The target is the YopX protein from Eubacteriales.

Target sequence: MENRYLCRGKRIDNGEWVEGCYVLIDNHCYIYTGSLCNGGLYVVAERFEIQIDTLCQCTGYEGIYENDIFRYEDEDFVIKWSDDSLSWEAVSIFTAESVSLAEFNPDYIDVIGNEVDNPELLEV

Starting minibinder sequence: QIMIFEDKENILIIYDLPEKGTQFKVVWNKKEKKAYYIYPDGKVETSYSDNLDEVIKKGKKLAEEQ

The predicted pose of the binder on its target:
């Protein structure tokens, strides 16, 4: 499965992050976790109910998710989806100006936290 | 492509829609024999089936219609 389809969220029962395939069923939000078994298309999985307000979609860059806070050249940004540009954007925490996430080299994106775990990083 | 995730109670089936950058998903509850067909926009259609192959076939058809 491509990274852009991965999501993560916090389990309702213990608050721990889980990563995998998101589904919404009867107003309950779940993530299916698991890995491909030995070359098959079949995955033995677990399903966890998650807190919907913690749901983060992967940007397509491995390990870089919606609402992540990253540092780049001494400036801090939060990652948000933009319906206007139909793309992931990096929003400067200090200026509130946004720029396409695609303008950043992902090798130099230094994730320092996320909005769910680290709301204090958004305080100026 | 198709991916199948199975837990104790349910089978999740994922159909990638790469041309549209999204997925069509199906959850089949093995005990209740109830399938949830989950559209990219979040709409859910339900039906009953005691045959996983029928669920997979219907899911593939619906995914191709997206």
């Amino acid at each position: 499965m491509e990274n852009r389809y991965l999501c993560r969220g916090k389990r309702i029962d213990n608050g721990e992050w889980v990563e995998g395939c998101y589904v919404l069923i009867d107003n309950h939000c779940y993530i299916y976790t698991g890995s491909l078994c030995n070359g098959g298309l079949y995955v033995v999985a677990e399903r966890f109910e998650i807190q919907i307000d913690t749901l983060c979609q992967c940007t397509g860059y491995e390990g870089i998710y919606e609402n992540d806070i990253f540092r780049y050249e001494d400036e801090d940004f939060v990652i948000k989806w933009s319906d206007d540009s139909l793309s992931w954007e990096a929003v400067s925490i200090f200026t509130a100006e946004s720029v396409s996430l695609a303008e950043f080299n992902p090798d130099y994106i230094d994730v320092i936290g996320n909005e769910v775990d680290n709301p204090e990083l958004l305080e100026v | 492509q198709i991916m199948i995730f199975e837990d104790k109670e349910n089978i999740l089936i994922i159909y990638d829609l790469p041309e549209k950058g999204t997925q069509f998903k199906v959850v089949w509850n093995k005990k209740e024999k109830k399938a949830y067909y989950i559209y990219p926009d979040g709409k859910v259609e339900t039906s009953y089936s005691d045959n996983l192959d029928e669920v997979i076939k219907k899911g593939k058809k619906l995914a191709e219609e997206q």

All structures and outcomes here are computed rather than measured, with each effect resting on a model's assessment of the predicted interface.

The first candidate makes the binder swaps D7E+E9Y, and the modelled interaction gets weaker than in the starting design. Binder D7, on strand 1, only grazes target Y32, A45, E46 and R47, and the loop residue E9 just reaches target R47. After the swaps the binder cannot be placed with confidence, so there are no new contacts to read. Losing a negative charge near an arginine may contribute. The starting design stays.

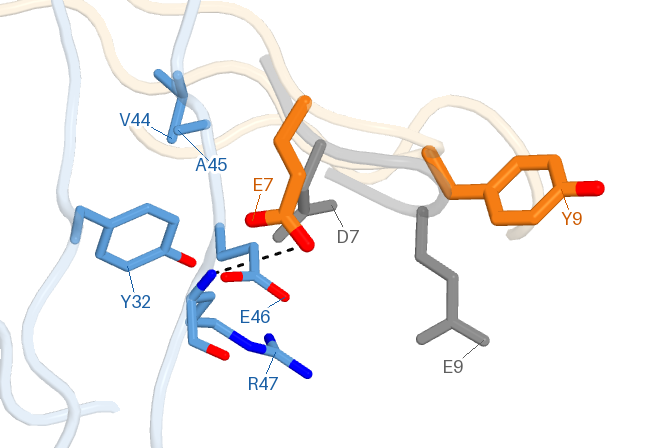
D7E+E9Y near target Y32, A45, E46 and R47, with old side chains in gray, new ones in orange and target residues in blue. The close-ups each come from a single predicted structure, whose polar contacts are dashed; the discussion ignores those that don't recur across predictions.

M3S+N10E also weakens the modelled interaction. Binder M3, on strand 1, rests against target M1, while N10, on strand 2, lies at the fringe of target Y32 and R47. A small, polar serine would struggle to replace a greasy contact between methionines, but without a reliable structure neither swap can be singled out.

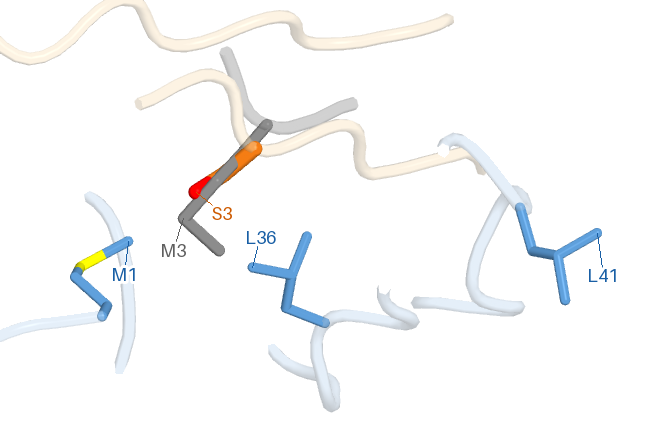
M3S with target M1, L36 and L41.

With G21F+K25L, both on strand 3, the modelled interaction gets much weaker. Binder G21 only brushes target R4 and Y5, whereas K25 donates a hydrogen bond to the backbone of target Y22. Leucine cannot make that bond, and phenylalanine adds a bulky ring where there was no side chain. Either could explain why the model finds no convincing arrangement.

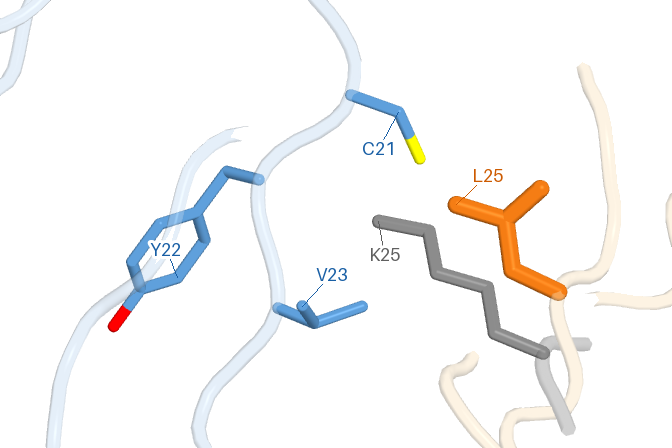
K25L beside target C21, Y22 and V23.

Q23M+K25V gives a weaker modelled interaction. In the best design so far, binder Q23 lies against the ring of target Y5, on the same strand as K25. Methionine could in principle keep such a contact, but valine has neither the reach nor the amino group to bond with the backbone of target Y22. The candidate's placement is too uncertain to check this.

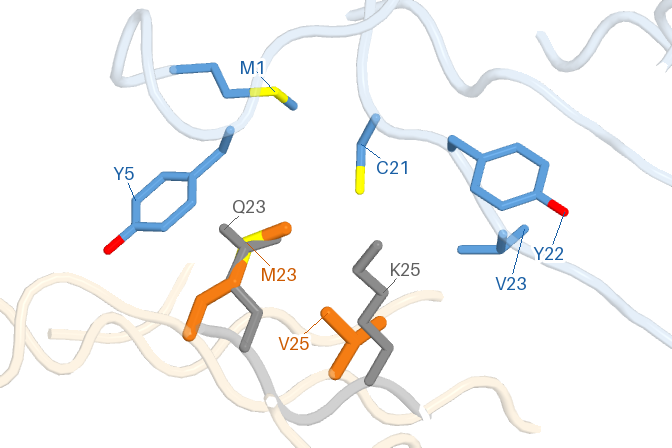
Q23M+K25V with target Y5, Y22 and their neighbours.

For D41N+K57E, the modelled interaction comes out weaker. Neither binder D41, in a loop, nor K57, in the helix, has a lasting contact with the target, yet the candidate has no dependable position against it. The contacts do not explain this result.

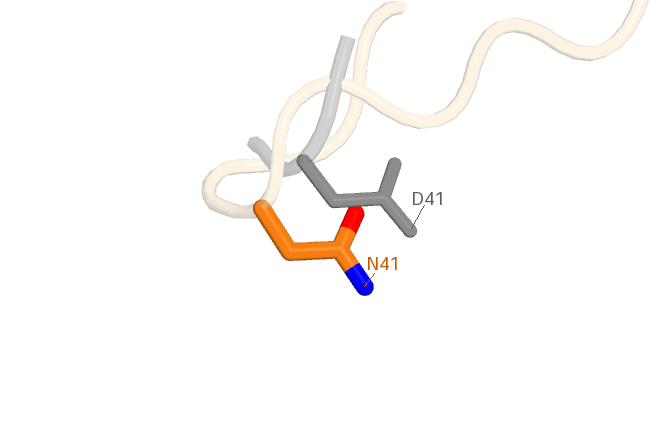
D41N, with no target residue close enough to be drawn.

Combining N10E+Q23F weakens the modelled interaction. Binder N10 sits loosely by target Y32 and R47, and Q23 leans on target Y5. An acid near an arginine and an aromatic ring near a tyrosine both sound attractive, but no trustworthy complex emerges. Matching chemistry helps only when the geometry lets the groups meet.

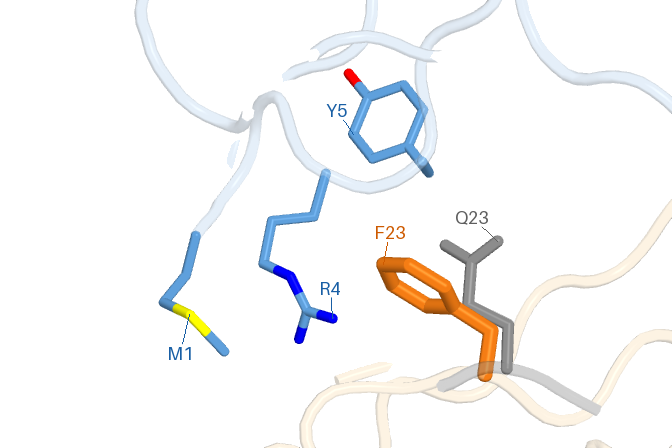
Q23F near target M1, R4 and Y5.

K25L+V44A leaves the modelled interaction weaker. Leucine removes the group with which binder K25 bonds to the backbone of target Y22, and alanine shortens binder V44, on strand 5, which hardly reaches target L24 as it is. The new placement is unreliable, so the lost hydrogen bond is a plausible cause but an unproven one.

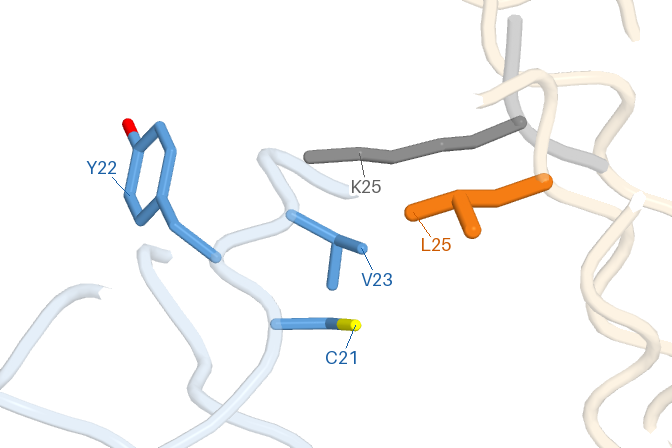
K25L with target C21, Y22 and V23.

Under Q23W+K25L, the modelled interaction again gets weaker. Tryptophan puts a large ring where binder Q23 meets target Y5, leucine gives up the bond to target Y22, and the model cannot settle on a complex. Replacing binder K25 has now gone badly alongside several different swaps, which suggests that the lysine matters.

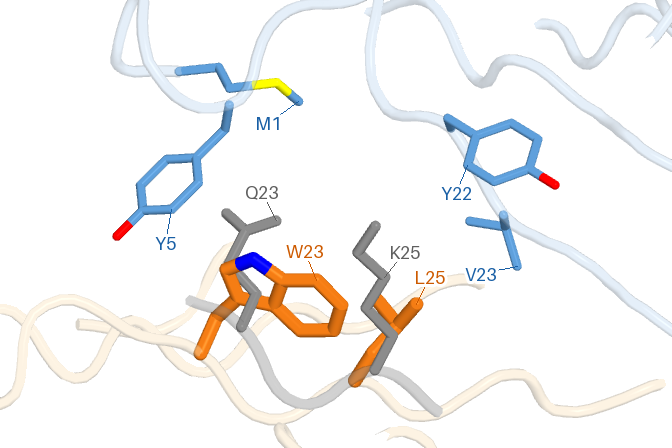
Q23W+K25L among target M1, Y5, Y22 and V23.

F5V+L17K produces a weaker modelled interaction. Binder F5, on strand 1, nestles among target C21, Y32, V43 and A45, a largely hydrophobic patch that valine would probably underfill. Binder L17 makes no consistent target contact, though a charge there might disturb the binder's own fold. No reliable structure separates these possibilities, and the starting design remains the best design so far.

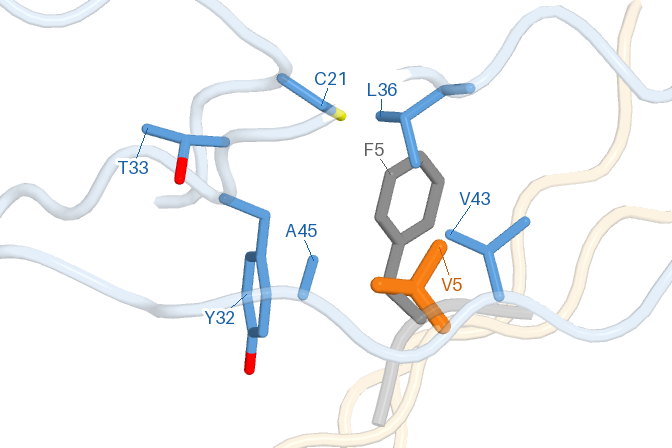
F5V with target C21, Y32, V43 and A45.

With G21Q+V44I, the modelled interaction gets much stronger. Where glycine only skimmed the target, binder Q21 now lies against target R4. Binder I44 trades valine's marginal contact with target L24 for packing against target I25, which binder I38 also reaches. The hydrogen bond from binder Y36 to target D26 is lost. Both swaps seem to fill loosely occupied space, and their contributions cannot be separated. Both are carried forward.

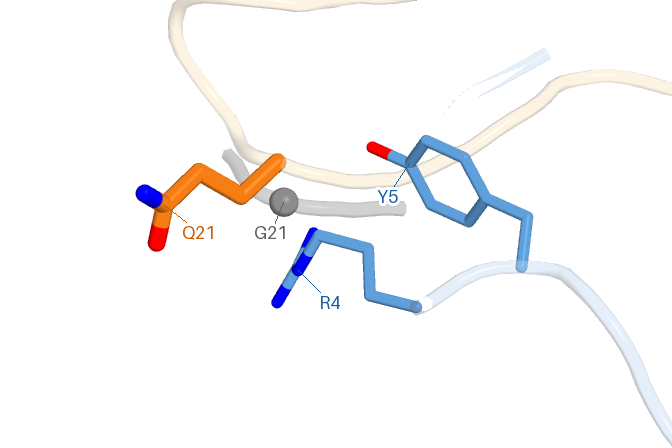
G21Q beside target R4 and Y5.

Added to this new best design so far, K25L+V27L makes the modelled interaction much weaker. Binder position 25 loses its means of bonding to the backbone of target Y22, and V27, which touches target I25 from strand 3, grows by a carbon. Crowding may compound the missing bond, although the prediction is too uncertain to show it.

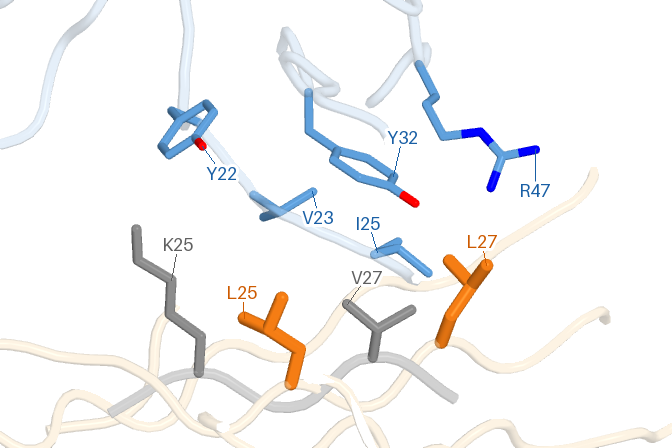
K25L+V27L with target Y22, V23 and I25.

Q21H+K25R likewise yields a much weaker modelled interaction. Histidine replaces the binder glutamine that rests on target R4, arginine replaces the lysine bonded to target Y22, and no credible placement remains. Arginine keeps the positive charge and can donate hydrogen bonds, so the site may need lysine's slimmer shape. The histidine could equally be responsible.

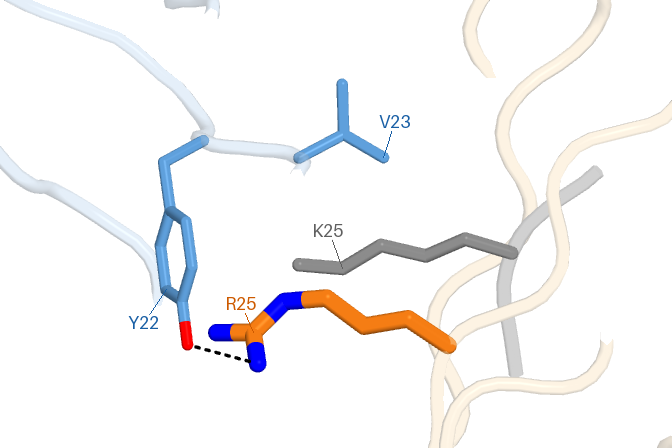
K25R next to target Y22 and V23.

N10S+N29D makes the modelled interaction much stronger. Binder N10 only hovered near target Y32 and R47, but S10 forms a hydrogen bond with that tyrosine, perhaps because its short side chain holds a hydroxyl at a suitable distance. Elsewhere, binder Q1 gains contact with target L41, and binder V27 with target V23. Binder position 29 has no stable target contact before or after, though an indirect contribution is possible. Both swaps join G21Q+V44I in the best design so far.

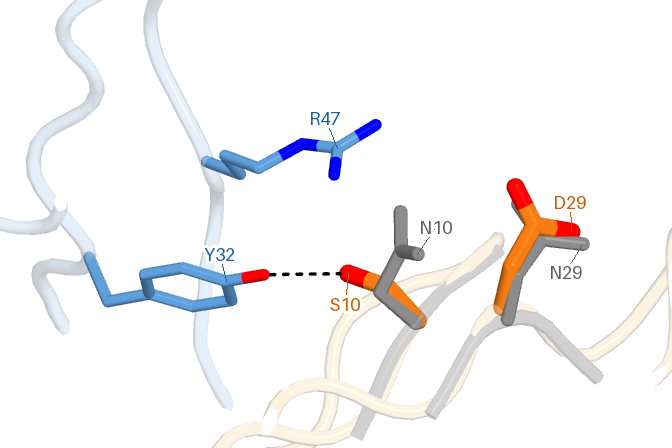
N10S+N29D with target Y32 and R47.

From there, E6F+Q23V weakens the modelled interaction. Binder E6 pairs its backbone with target V43 and A45, and both lies against and hydrogen bonds to target Y42. Phenylalanine keeps the pairing and packing but loses the bond to that tyrosine. Binder V23 still touches target Y5, yet the nearby backbone hydrogen bonds from binder Q21 to target R4 and binder T22 to target Y5 disappear, as does the contact of binder M3 with target M1. New contacts from binder F5 to target M1, and from binder D7 to target Y32 and R47, apparently do not compensate.

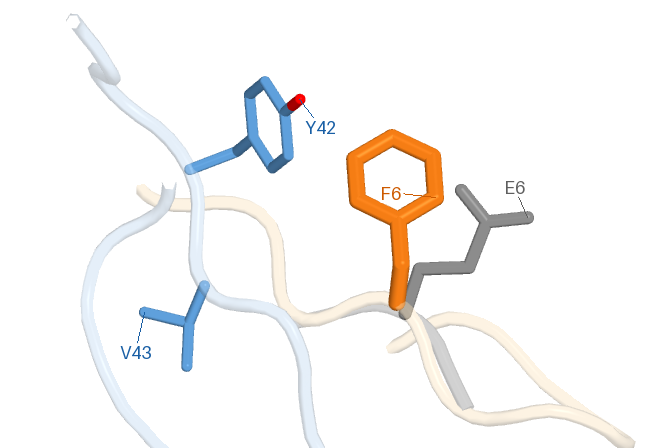
E6F beside target Y42 and V43.

After E6P+Y36F, the modelled interaction is much weaker. Proline has no backbone NH and fits poorly within a strand, so it probably disrupts the pairing of binder position 6 with target V43 and A45. Binder Y36, on strand 4 against target I25, loses only its hydroxyl. That makes proline the likelier cause, though there is no reliable structure to confirm it.

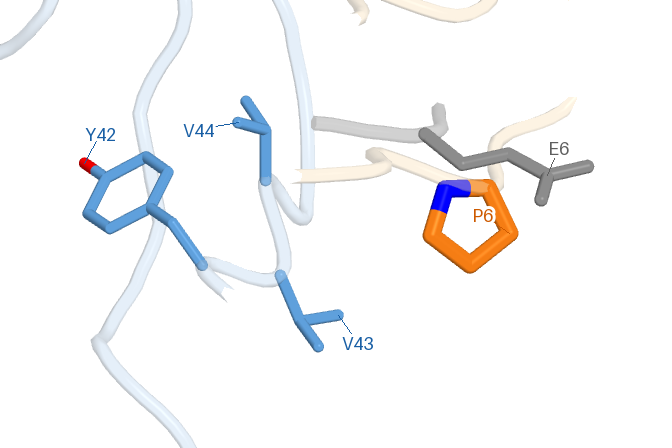
E6P with target Y42, V43 and V44.

F5Y+Q21Y leaves the modelled interaction about the same. Binder Y5 occupies the same patch as phenylalanine, among target C21, Y32, V43 and A45, suggesting room for an added hydroxyl. Binder Y21 lies against target R4 in place of the backbone hydrogen bond. Binder M3 shifts from target M1 to L41, and binder D7 gains a salt bridge with target R47. With no clear gain, the swaps are not kept.

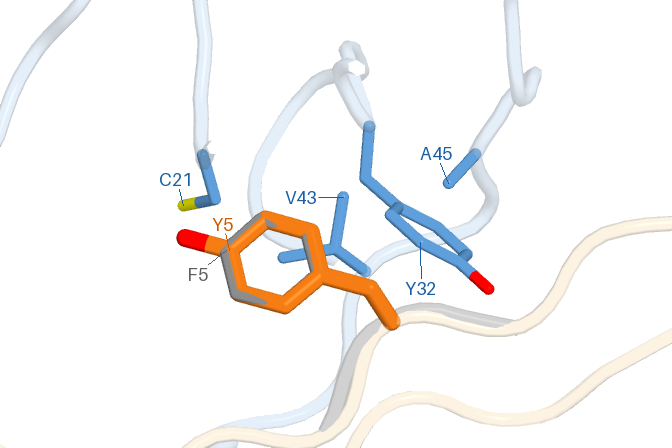
F5Y among target C21, Y32, V43 and A45.

With E6K+T22H, the modelled interaction is essentially unchanged. Binder K6 retains the backbone pairing and the packing against target Y42, but not the hydrogen bond to it, and binder H22 only grazes target Y5. Binder Q1 and I4 lose their links to target L41, and binder Q21 its bond to target R4, while binder D7 gains contact with target Y32 and the backbone of R47. Tolerance of a charge reversal suggests that the backbone at binder position 6 matters more than its side-chain bond. Neither swap is carried forward.

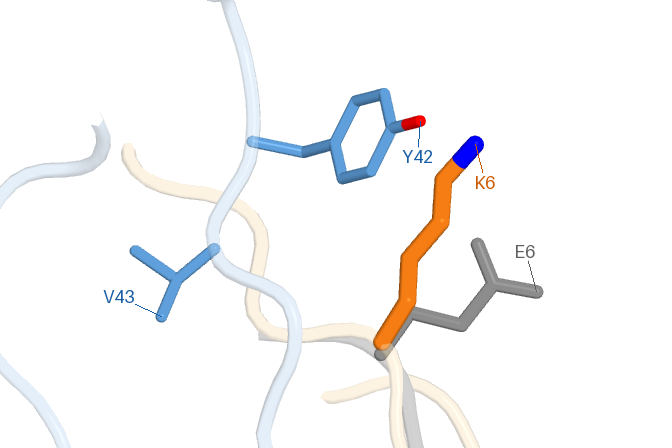
E6K near target Y42 and V43.

S10N+Q23P results in a weaker modelled interaction. The restored binder N10 touches target Y32 without serine's hydrogen bond. Binder P23 still meets target Y5, and binder D16 gains a salt bridge to target R4 plus a hydrogen bond and packing with target Y5. However, binder D7 and I14 lose contact with target E46 and C21 respectively, and binder Q21 loses its bond to target R4. This fits a useful role for serine, although proline may also distort strand 3.

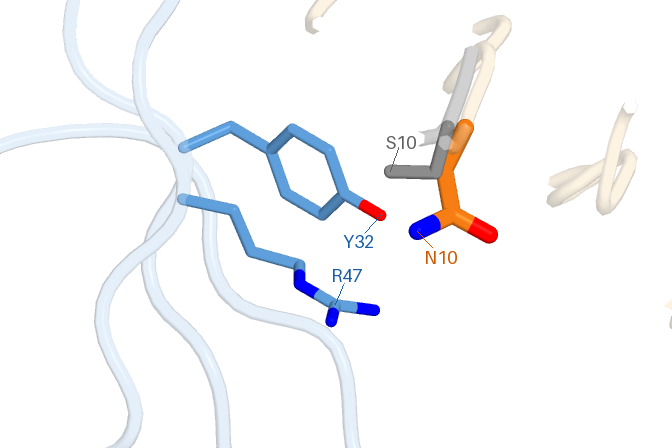
S10N with target Y32 and R47.

The best design overall carries N10S+G21Q+N29D+V44I. Its interface is confidently predicted, and its modelled interaction is much stronger than that of the starting design.

Final sequence: QIMIFEDKESILIIYDLPEKQTQFKVVWDKKEKKAYYIYPDGKIETSYSDNLDEVIKKGKKLAEEQ

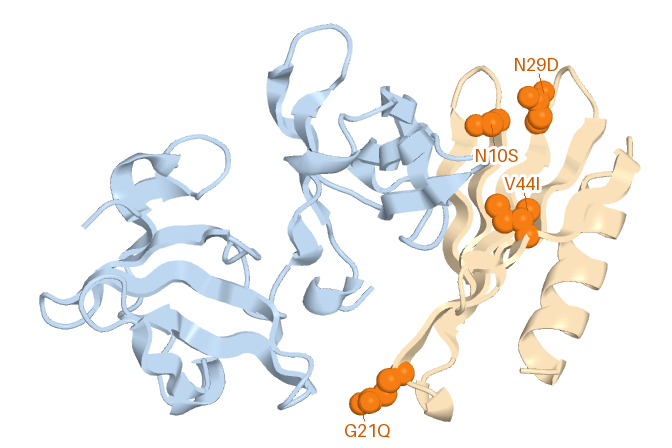
The whole final complex, with the target in pale blue, the binder in pale orange and side chains that differ from the start as orange spheres.

Against this target, the predictions favor a binder strand whose backbone, at positions 4 and 6, pairs with target L41, V43 and A45. Between them, binder position 5 suits an aromatic ring, either phenylalanine or tyrosine. Largely hydrophobic side chains at binder positions 12, 14, 27, 36 and 38 cover target C21, V23, I25 and Y32, while binder M3 meets target M1.

Around that core, the predictions favor a small hydroxyl at binder position 10 for target Y32, lysine at 25 for the backbone of target Y22, glutamine or tyrosine at 21 against target R4, and glutamine at 23 against target Y5. Binder I44 and D29 accompany the gains, although neither has a clear target contact in the final complex. The predictions argue against proline in the interface strands, smaller side chains at binder positions 3 and 5, and replacing binder K25. Because every swap comes paired with another, each preference at a single position remains an inference.